# Interface changes in a minibinder against HlyB

The target was HlyB, the type I secretion system ATPase of Pseudomonas syringae group genomosp. 3.

Target sequence: MNDSEIGTQAPENAPRIDTGLASLVMLARFHQVAASPEQLAHEFGSPDQSLSQDSLLLAARKLGLKAKAAKTTTERLDRTPLPAIAADNNGGFFIIARLDQGKALIHDPLAQRPEVVTFEALQARWTGQLLLIRSEAGTPGESSREALQK

Starting minibinder sequence: SDLAEFFAKATGPAEVSFFIAMFLSSLGLEYEGRGLSEEDRRRLKRLAELIIRGDPKEREKYARELIRLFDRLEEEAAQ

The predicted pose of the binder on its target:
Amino acid sequence: MNDSEIGTQAPENAPRIDTGLASLVMLARFHQVAASPEQLAHEFGSPDQSLSQDSLLLAARKLGLKAKAAKTTTERLDRTPLPAIAADNNGGFFIIARLDQGKALIHDPLAQRPEVVTFEALQARWTGQLLLIRSEAGTPGESSREALQK
Amino acid sequence: SDLAEFFAKATGPAEVSFFIAMFLSSLGLEYEGRGLSEEDRRRLKRLAELIIRGDPKEREKYARELIRLFDRLEEEAAQ
Repeated sequence: MNDSEIGTQAPENAPRIDTGLASLVMLARFHQVAASPEQLAHEFGSPDQSLSQDSLLLAARKLGLKAKAAKTTTERLDRTPLPAIAADNNGGFFIIARLDQGKALIHDPLAQRPEVVTFEALQARWTGQLLLIRSEAGTPGESSREALQK
Repeated sequence: SDLAEFFAKATGPAEVSFFIAMFLSSLGLEYEGRGLSEEDRRRLKRLAELIIRGDPKEREKYARELIRLFDRLEEEAAQ
């Protein structure tokens, strides 16, 4: 029972799509920062396993982005910098891109397209954990609501 | 209430480009990269510019045209 193949295991549950890494690469592009998913996976994780939340934060910082984890609620999302990476209840990650009138635009890298969901649907799949990703050099990646933080 | 409304309310070039990138990533395409025909890339660029800088009364119309373009791209990928 204890002969698990450490370090050489192929990912079975993620058919080679690391949702956290994919989300981070898209967020980096939003902040106009180049990111190679292959290089980040090689440096911060195992190619056979998805990056952890801590590895995603380290990878974001390696790219020159400010990154931190936060726990919050749908009620407070409109005061939270978006787009951000959200931890899914299934152990993966997805993007919360924008809010409008009690709805959220989200993108799960495993989904066929971005979706508009209600806050109820978001709460049902989201742990409340966010990875907040911001540019150090400018403000183009912040939501319009967070511009009020002066 | 739908994707077009979210696109119509985008607050600048970075957010519009990001929304487009989210759609293209599901198809294995890149906005500024290979895999997208020249015609489609130029149409995406024109629609993005119209959403950002065009007539505000027409922004939801342009966003709906952009969503239709994605619908066609998805149909082509499924065939």

All structures and binding effects described here were computed, not measured.

## Contacts along helices 1 and 2

The first variant was L3→Q/S26→R/E30→I/I67→V. In the starting binder, L3 lay against target V116, S26 hydrogen-bonded to the backbone of target A111 and Q112, E30 formed a salt bridge with target R29, and I67 grazed target R113. The combination was predicted to be severely harmful. No reliable binding mode emerged, so contacts could not explain the result. The starting design remained the incumbent, the best design so far and the basis of the next variant.

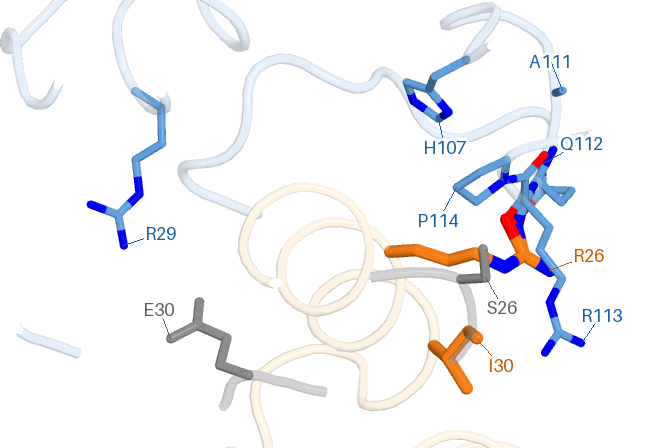
S26→R/E30→I near target R29, A111 and Q112, with old side chains gray, new ones orange and target residues blue. Throughout, dashed lines are the polar contacts of just the one model drawn; the text counts only contacts that most of the models share.

S1→A/F6→L/E15→W/F23→N followed. Binder S1 had no steady partner, whereas F6 rested across target R98–D100, K103–L105 and V116. Binder E15 paired with target R98, and F23 leaned on target R113 and P114. These changes were predicted to be harmful. A1 made only glancing contacts, and L6 missed target L99, K103 and A104. W15 met target P83, A97 and R98, while N23 hydrogen-bonded to target R113. The new contacts probably could not offset the lost phenyl rings and salt bridge.

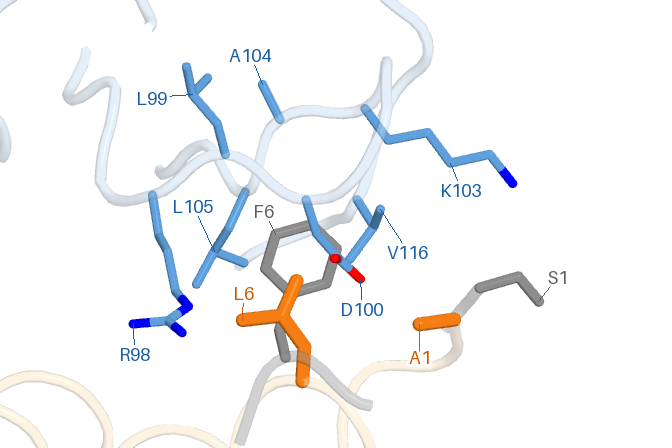
F6→L/S1→A beside target R98, D100, K103, L105 and V116.

In D2→W/K9→E/F19→L/E74→Y, the original D2 brushed target V116 and F19 covered target R98 and L105. Binder K9 made a backbone hydrogen bond with target R98 and a salt bridge with target D100, and E74 paired with target R113. The predicted effect was strongly harmful. W2 settled against target K103 and V116, and Y74 against target R113, but both salt bridges vanished and L19 scarcely reached target L105. Repulsion between E9 and target D100 likely contributed.

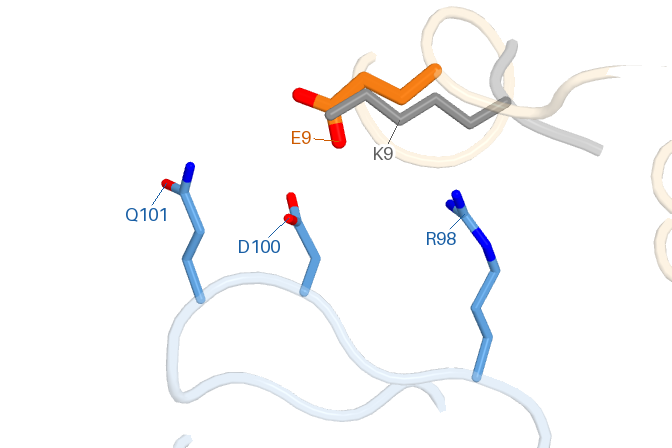
K9→E near target R98, D100 and Q101.

E15→R/F70→T replaced the acidic partner of target R98 and a ring that skimmed target R113. This pair was predicted to be very harmful. The binder could not be placed reliably, although a positive charge facing target R98 was a plausible cause.

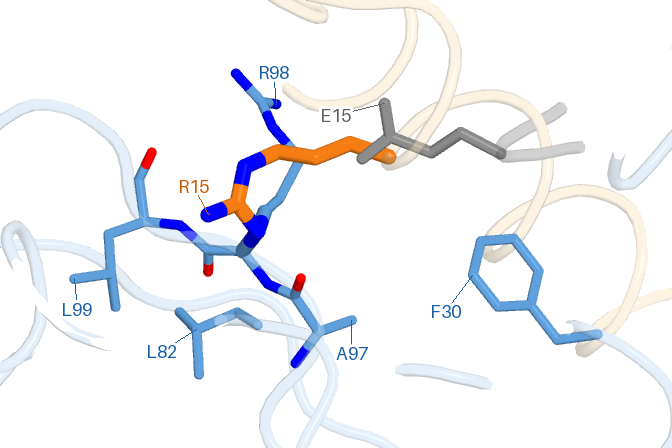
E15→R beside target F30, A97 and R98.

A21→N altered a small helix 2 residue in faint contact with target M26. It was predicted to be helpful, and the variant became the incumbent. N21 touched target M26 just as faintly, so the contacts did not explain the gain.

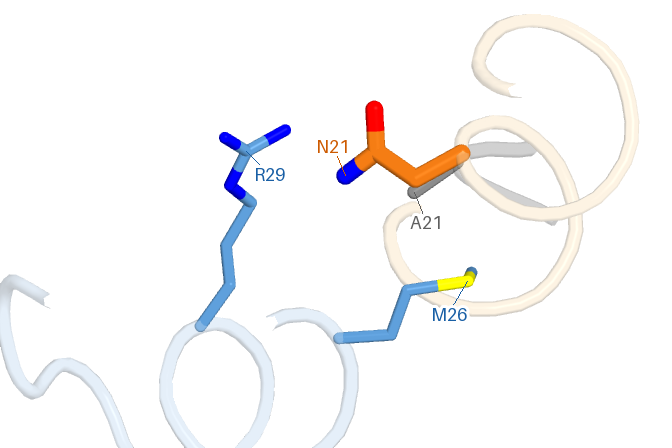
A21→N near target M26 and R29.

K9→Q/E15→N/F19→L/M22→Q neutralized the partners of target D100 and R98 and shrank the side chain over target R98 and L105. It also replaced M22, which nestled among target M26, A97, H107 and P114 and made a backbone hydrogen bond with that histidine. Together the changes were predicted to be severely harmful. No dependable complex resulted, perhaps because charge pairing and nonpolar contact were reduced at once.

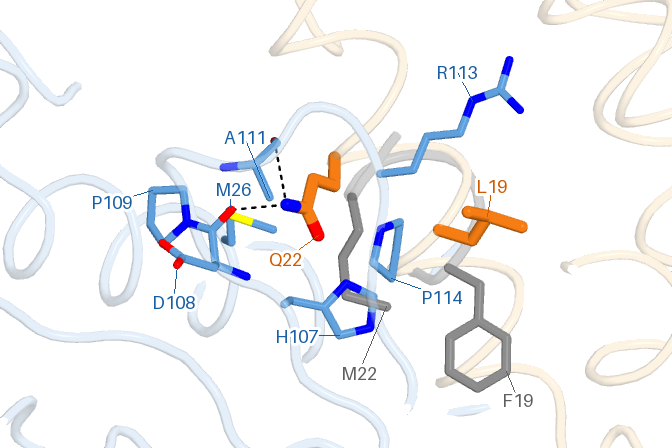
M22→Q/F19→L with target M26, H107 and P114.

In L3→Q/A14→R, the outgoing leucine contacted target P114 and V116, and the alanine contacted target F30. The pair was predicted to be helpful, and both changes joined N21 in the incumbent. Q3 hydrogen-bonded to the backbone of target P114 and R14 stayed against target F30, although binder M22 lost its backbone hydrogen bond. The new bond may have anchored helix 1, but neither change was isolated. Q3 had also appeared in the first variant, showing that a harmful combination need not condemn each member.

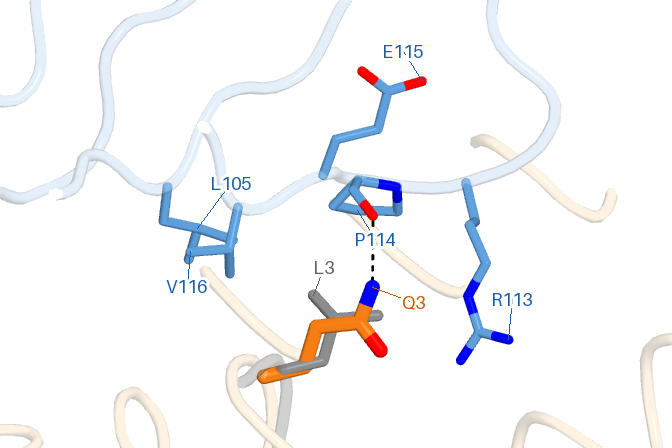
L3→Q beside target P114, E115 and V116.

## The hydrophobic patches and their neighbors

F6→I/E15→K/F70→M/E74→H replaced the ring spanning the target strands around R98 and L105, the acids paired with target R98 and R113, and F70 at the fringe of target R113. The set was predicted to be highly harmful. I6 retained only target V116, K15 made just weak contacts, M70 had no steady partner, and H74 lay against target Q112 and R113. Losing the broad aromatic contact and both salt bridges probably outweighed small gains elsewhere.

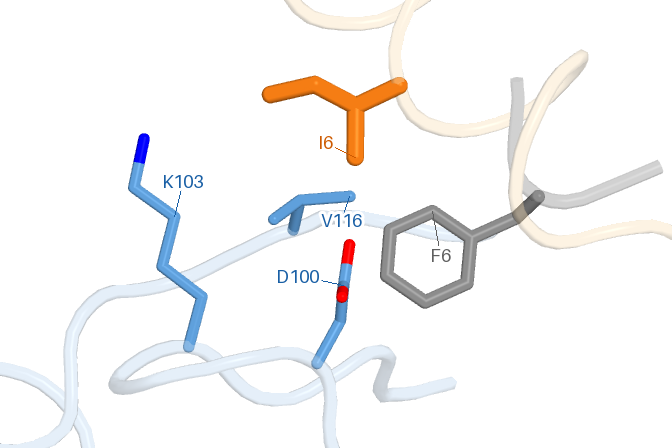
F6→I near target D100, K103 and V116, with the old binder superimposed on the new pose.

F6→K changed only that ring, which covered target R98–D100, K103–L105 and V116. This single change was predicted to be severely harmful, and the binder had no credible placement. A flat ring can cover both hydrophobic residues and the nonpolar stems of charged ones, which flexible, positive lysine presumably could not do beside target R98 and K103. The narrower contacts of leucine and isoleucine fitted this reading.

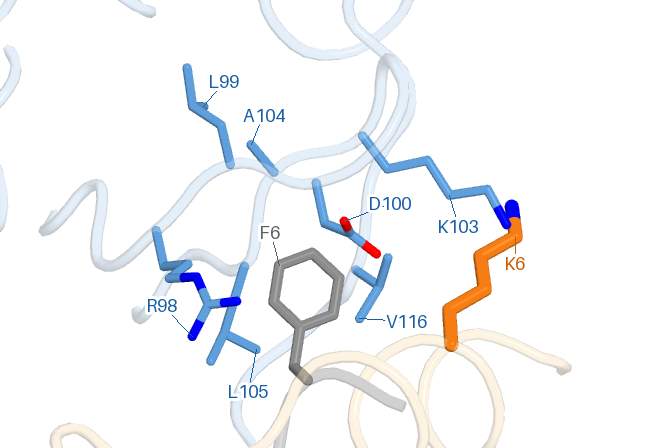
F6→K among target R98, K103, L105 and V116, with the variant superimposed on the earlier design's pose.

N21→P/L27→I affected helix 2, where N21 brushed target M26 and R29 and binder L27 had no lasting target contact. The variant was predicted to be very harmful and yielded no trustworthy complex. Proline lacks the backbone NH used in helical hydrogen bonding, so it may have distorted the helix carrying binder F18 and M22.

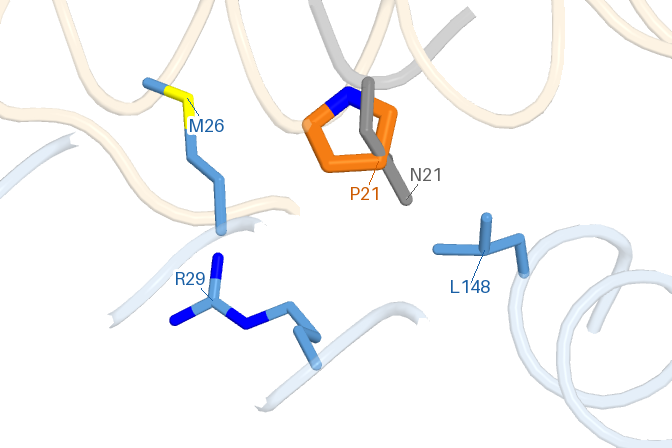
N21→P near target M26, R29 and L148.

Next came F18→H/M22→R. Binder F18 occupied a patch formed by target M26, L27, F30, P83 and I95, while M22 met target M26, A97, L105 and H107. The replacements were predicted to be strongly harmful. The binding mode became uncertain, plausibly because polar or charged groups would have to shed water against a largely nonpolar surface.

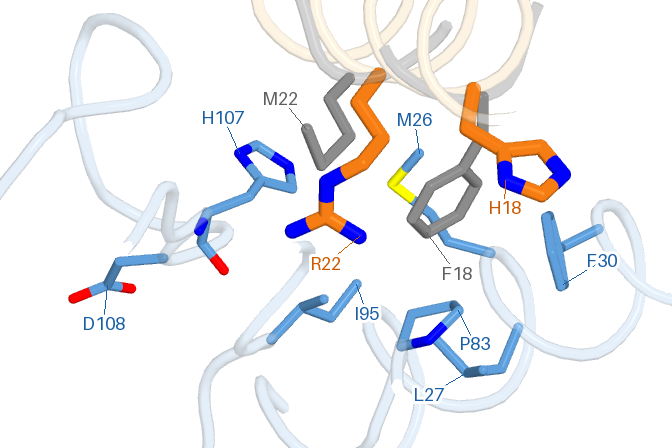
M22→R/F18→H among target M26, F30, I95 and H107, with the variant superimposed on the earlier design's pose.

## The rim and adjoining core

In Q3→H/T11→D/I52→E/E60→R, the original Q3 bonded to the backbone of target P114, T11 grazed target R98, and I52 and E60, in helices 3 and 4, had no steady target contacts. The combination was predicted to be helpful, and all four changes entered the incumbent. H3 kept the hydrogen bond and added contact with target V116, while the other positions gained none. Histidine's polar ring may have suited both roles, though its contribution was not isolated.

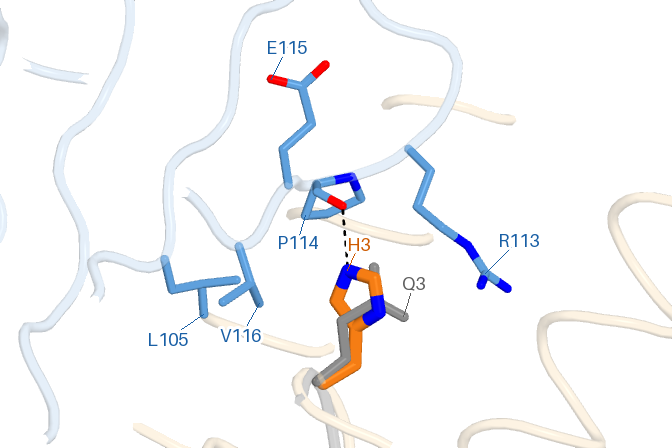
Q3→H beside target L105, P114 and V116.

H3→L/V16→I/N21→L/E49→D exchanged that histidine, the asparagine skimming target M26 and R29, and two residues lacking steady target partners. It was predicted to be harmful. L21 sat more fully against target M26 and R29, I16 and D49 remained unengaged, and L3 kept only target V116. The lost hydrogen bond to target P114 may have mattered more than the added nonpolar contact.

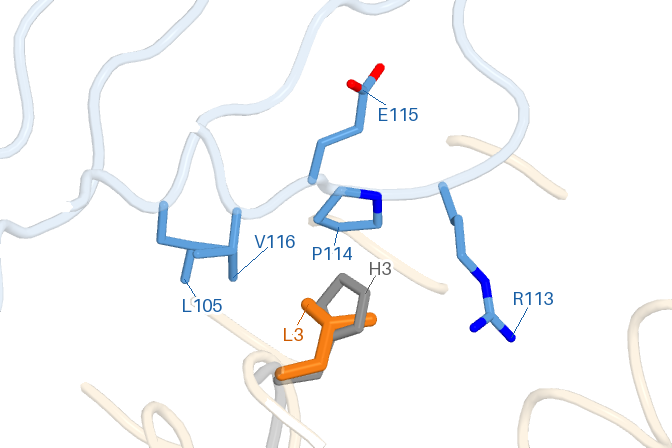
H3→L near target P114 and V116.

E15→D shortened the side chain that both lay along target R98 and paired with its charge. The change was predicted to be harmful. D15 preserved the salt bridge but lost the packing, suggesting that glutamate's extra methylene contributed something that charge alone could not.

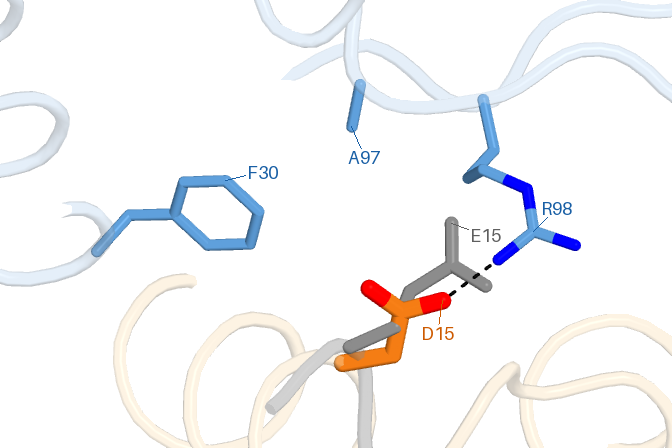
E15→D beside target F30, A97 and R98.

F18→L/E74→R replaced the ring in the patch around target F30 and the acid paired with target R113. The predicted effect was harmful. L18 still met target M26, F30 and P83 but missed target L27 and I95, and R74 rested on target Q112 without a salt bridge. Incomplete filling of the patch, charge reversal or both could have been responsible.

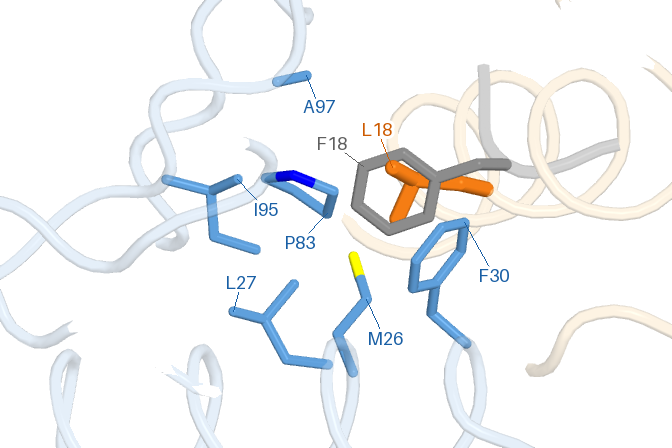
F18→L among target M26, L27, F30, P83 and I95.

## The target loop around Q112 and the charged contacts

D2→Y/H3→L/S25→A/S26→Q involved two areas. Binder D2 paired with target K103, H3 bonded to target P114, and both touched target V116. Binder S25 met target M26, and S26 by now only skirted target H107 and the A111–P114 loop. The variant was predicted to be highly harmful. Q26 hydrogen-bonded to the backbone of target D108 and A111, but Y2 and L3 offered only packing, A25 hardly reached target M26, and binder M22 lost target M26 and P114. The new bonds apparently did not compensate.

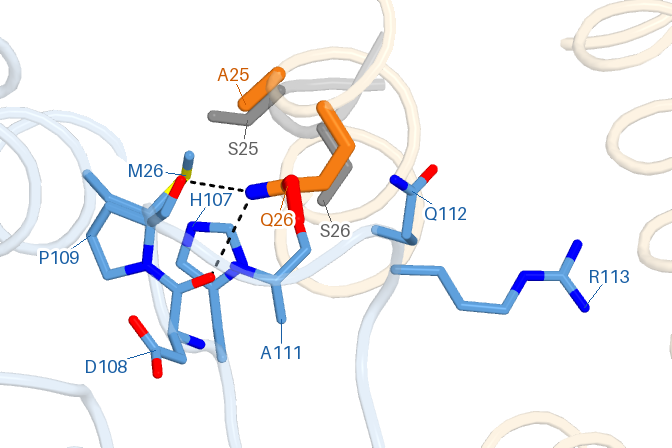
S26→Q/S25→A near target M26, H107, D108 and A111.

S26→R/F70→L replaced the serine bordering that loop and the ring lightly touching target R113. It was predicted to be severely harmful. R26 contacted target P109 and bonded to the backbone of target A111 and Q112, while L70 had no steady partner. A bulky residue may have strained the fit at the loop despite its added contacts, or F70 may have supported the binder's own fold.

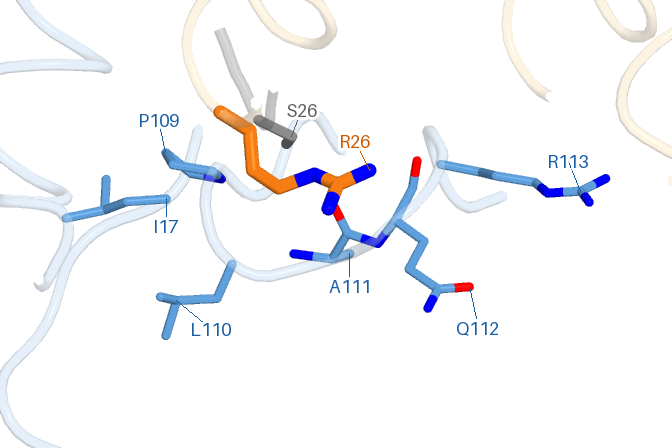
S26→R beside target P109, A111 and Q112, with the old binder superimposed on the new pose.

D2→E/E15→D/F18→R/E74→A altered the acidic partners of target K103, R98 and R113, together with the ring in the patch around target F30. These changes were predicted to be very harmful. E2 and D15 kept their salt bridges, A74 could form none, and R18 retained only target F30. The binder shifted, and its K9 lost the salt bridge to target D100. Placing a charge in the hydrophobic patch was a likely contributor.

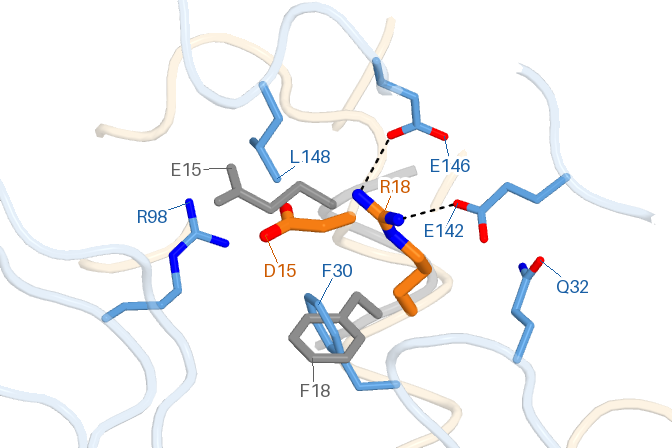
F18→R/E15→D near target F30, Q32 and R98, with the old binder superimposed on the new pose.

D2→E alone lengthened the acid that paired with target K103 and lay against target V116. It was predicted to be harmless but brought no clear gain, so the incumbent kept D2. E2 made the same contacts, suggesting that either length fitted here and that the preceding variant had suffered from its other changes.

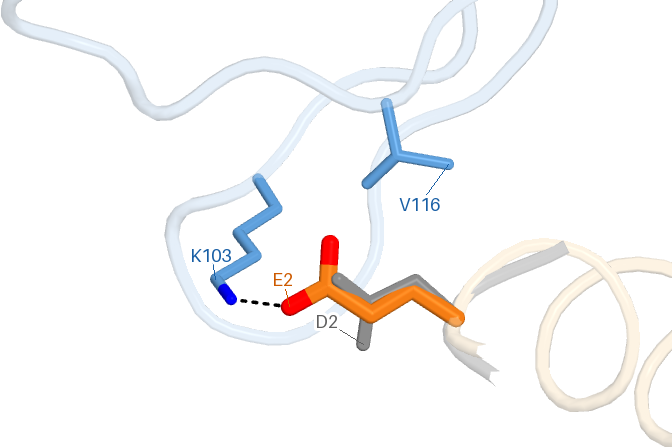
D2→E beside target K103 and V116.

## The interface as a whole

The best design carried L3→H/T11→D/A14→R/A21→N/I52→E/E60→R. Relative to the start, these changes together were predicted to be greatly helpful, and the interface was modelled with confidence.

Final sequence: SDHAEFFAKADGPREVSFFINMFLSSLGLEYEGRGLSEEDRRRLKRLAELIERGDPKERRKYARELIRLFDRLEEEAAQ

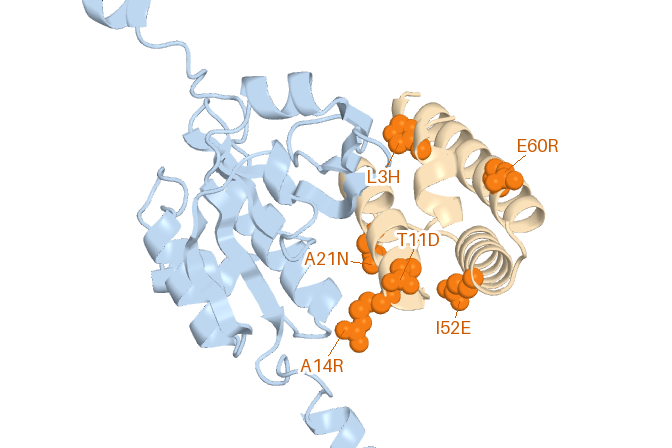
The final complex, with the target pale blue, the binder pale orange and side chains that differ from the start shown as orange spheres.

The predictions favored a binder built around two phenylalanines: F6 across the target strands bearing R98, L105 and V116, and F18 in the patch of target M26, L27, F30, P83 and I95. Large nonpolar residues at binder positions 19, 22 and 23 completed this core, although within it only F6 was changed alone.

Around the core, the predictions favored complementary charges: either acid at position 2 for target K103, lysine at 9 for target D100, glutamate rather than aspartate at 15 for target R98, and acids at 74 and the unvaried 71 for target R113. They also favored designs with a hydrogen-bond donor at position 3 for the backbone of target P114 and, for unclear reasons, asparagine over alanine at 21.

The features to avoid, mostly inferred from combined changes, were smaller or charged replacements in the core, lost or reversed charges at the rim, proline within helix 2, and long side chains at binder position 26, even when these added hydrogen bonds.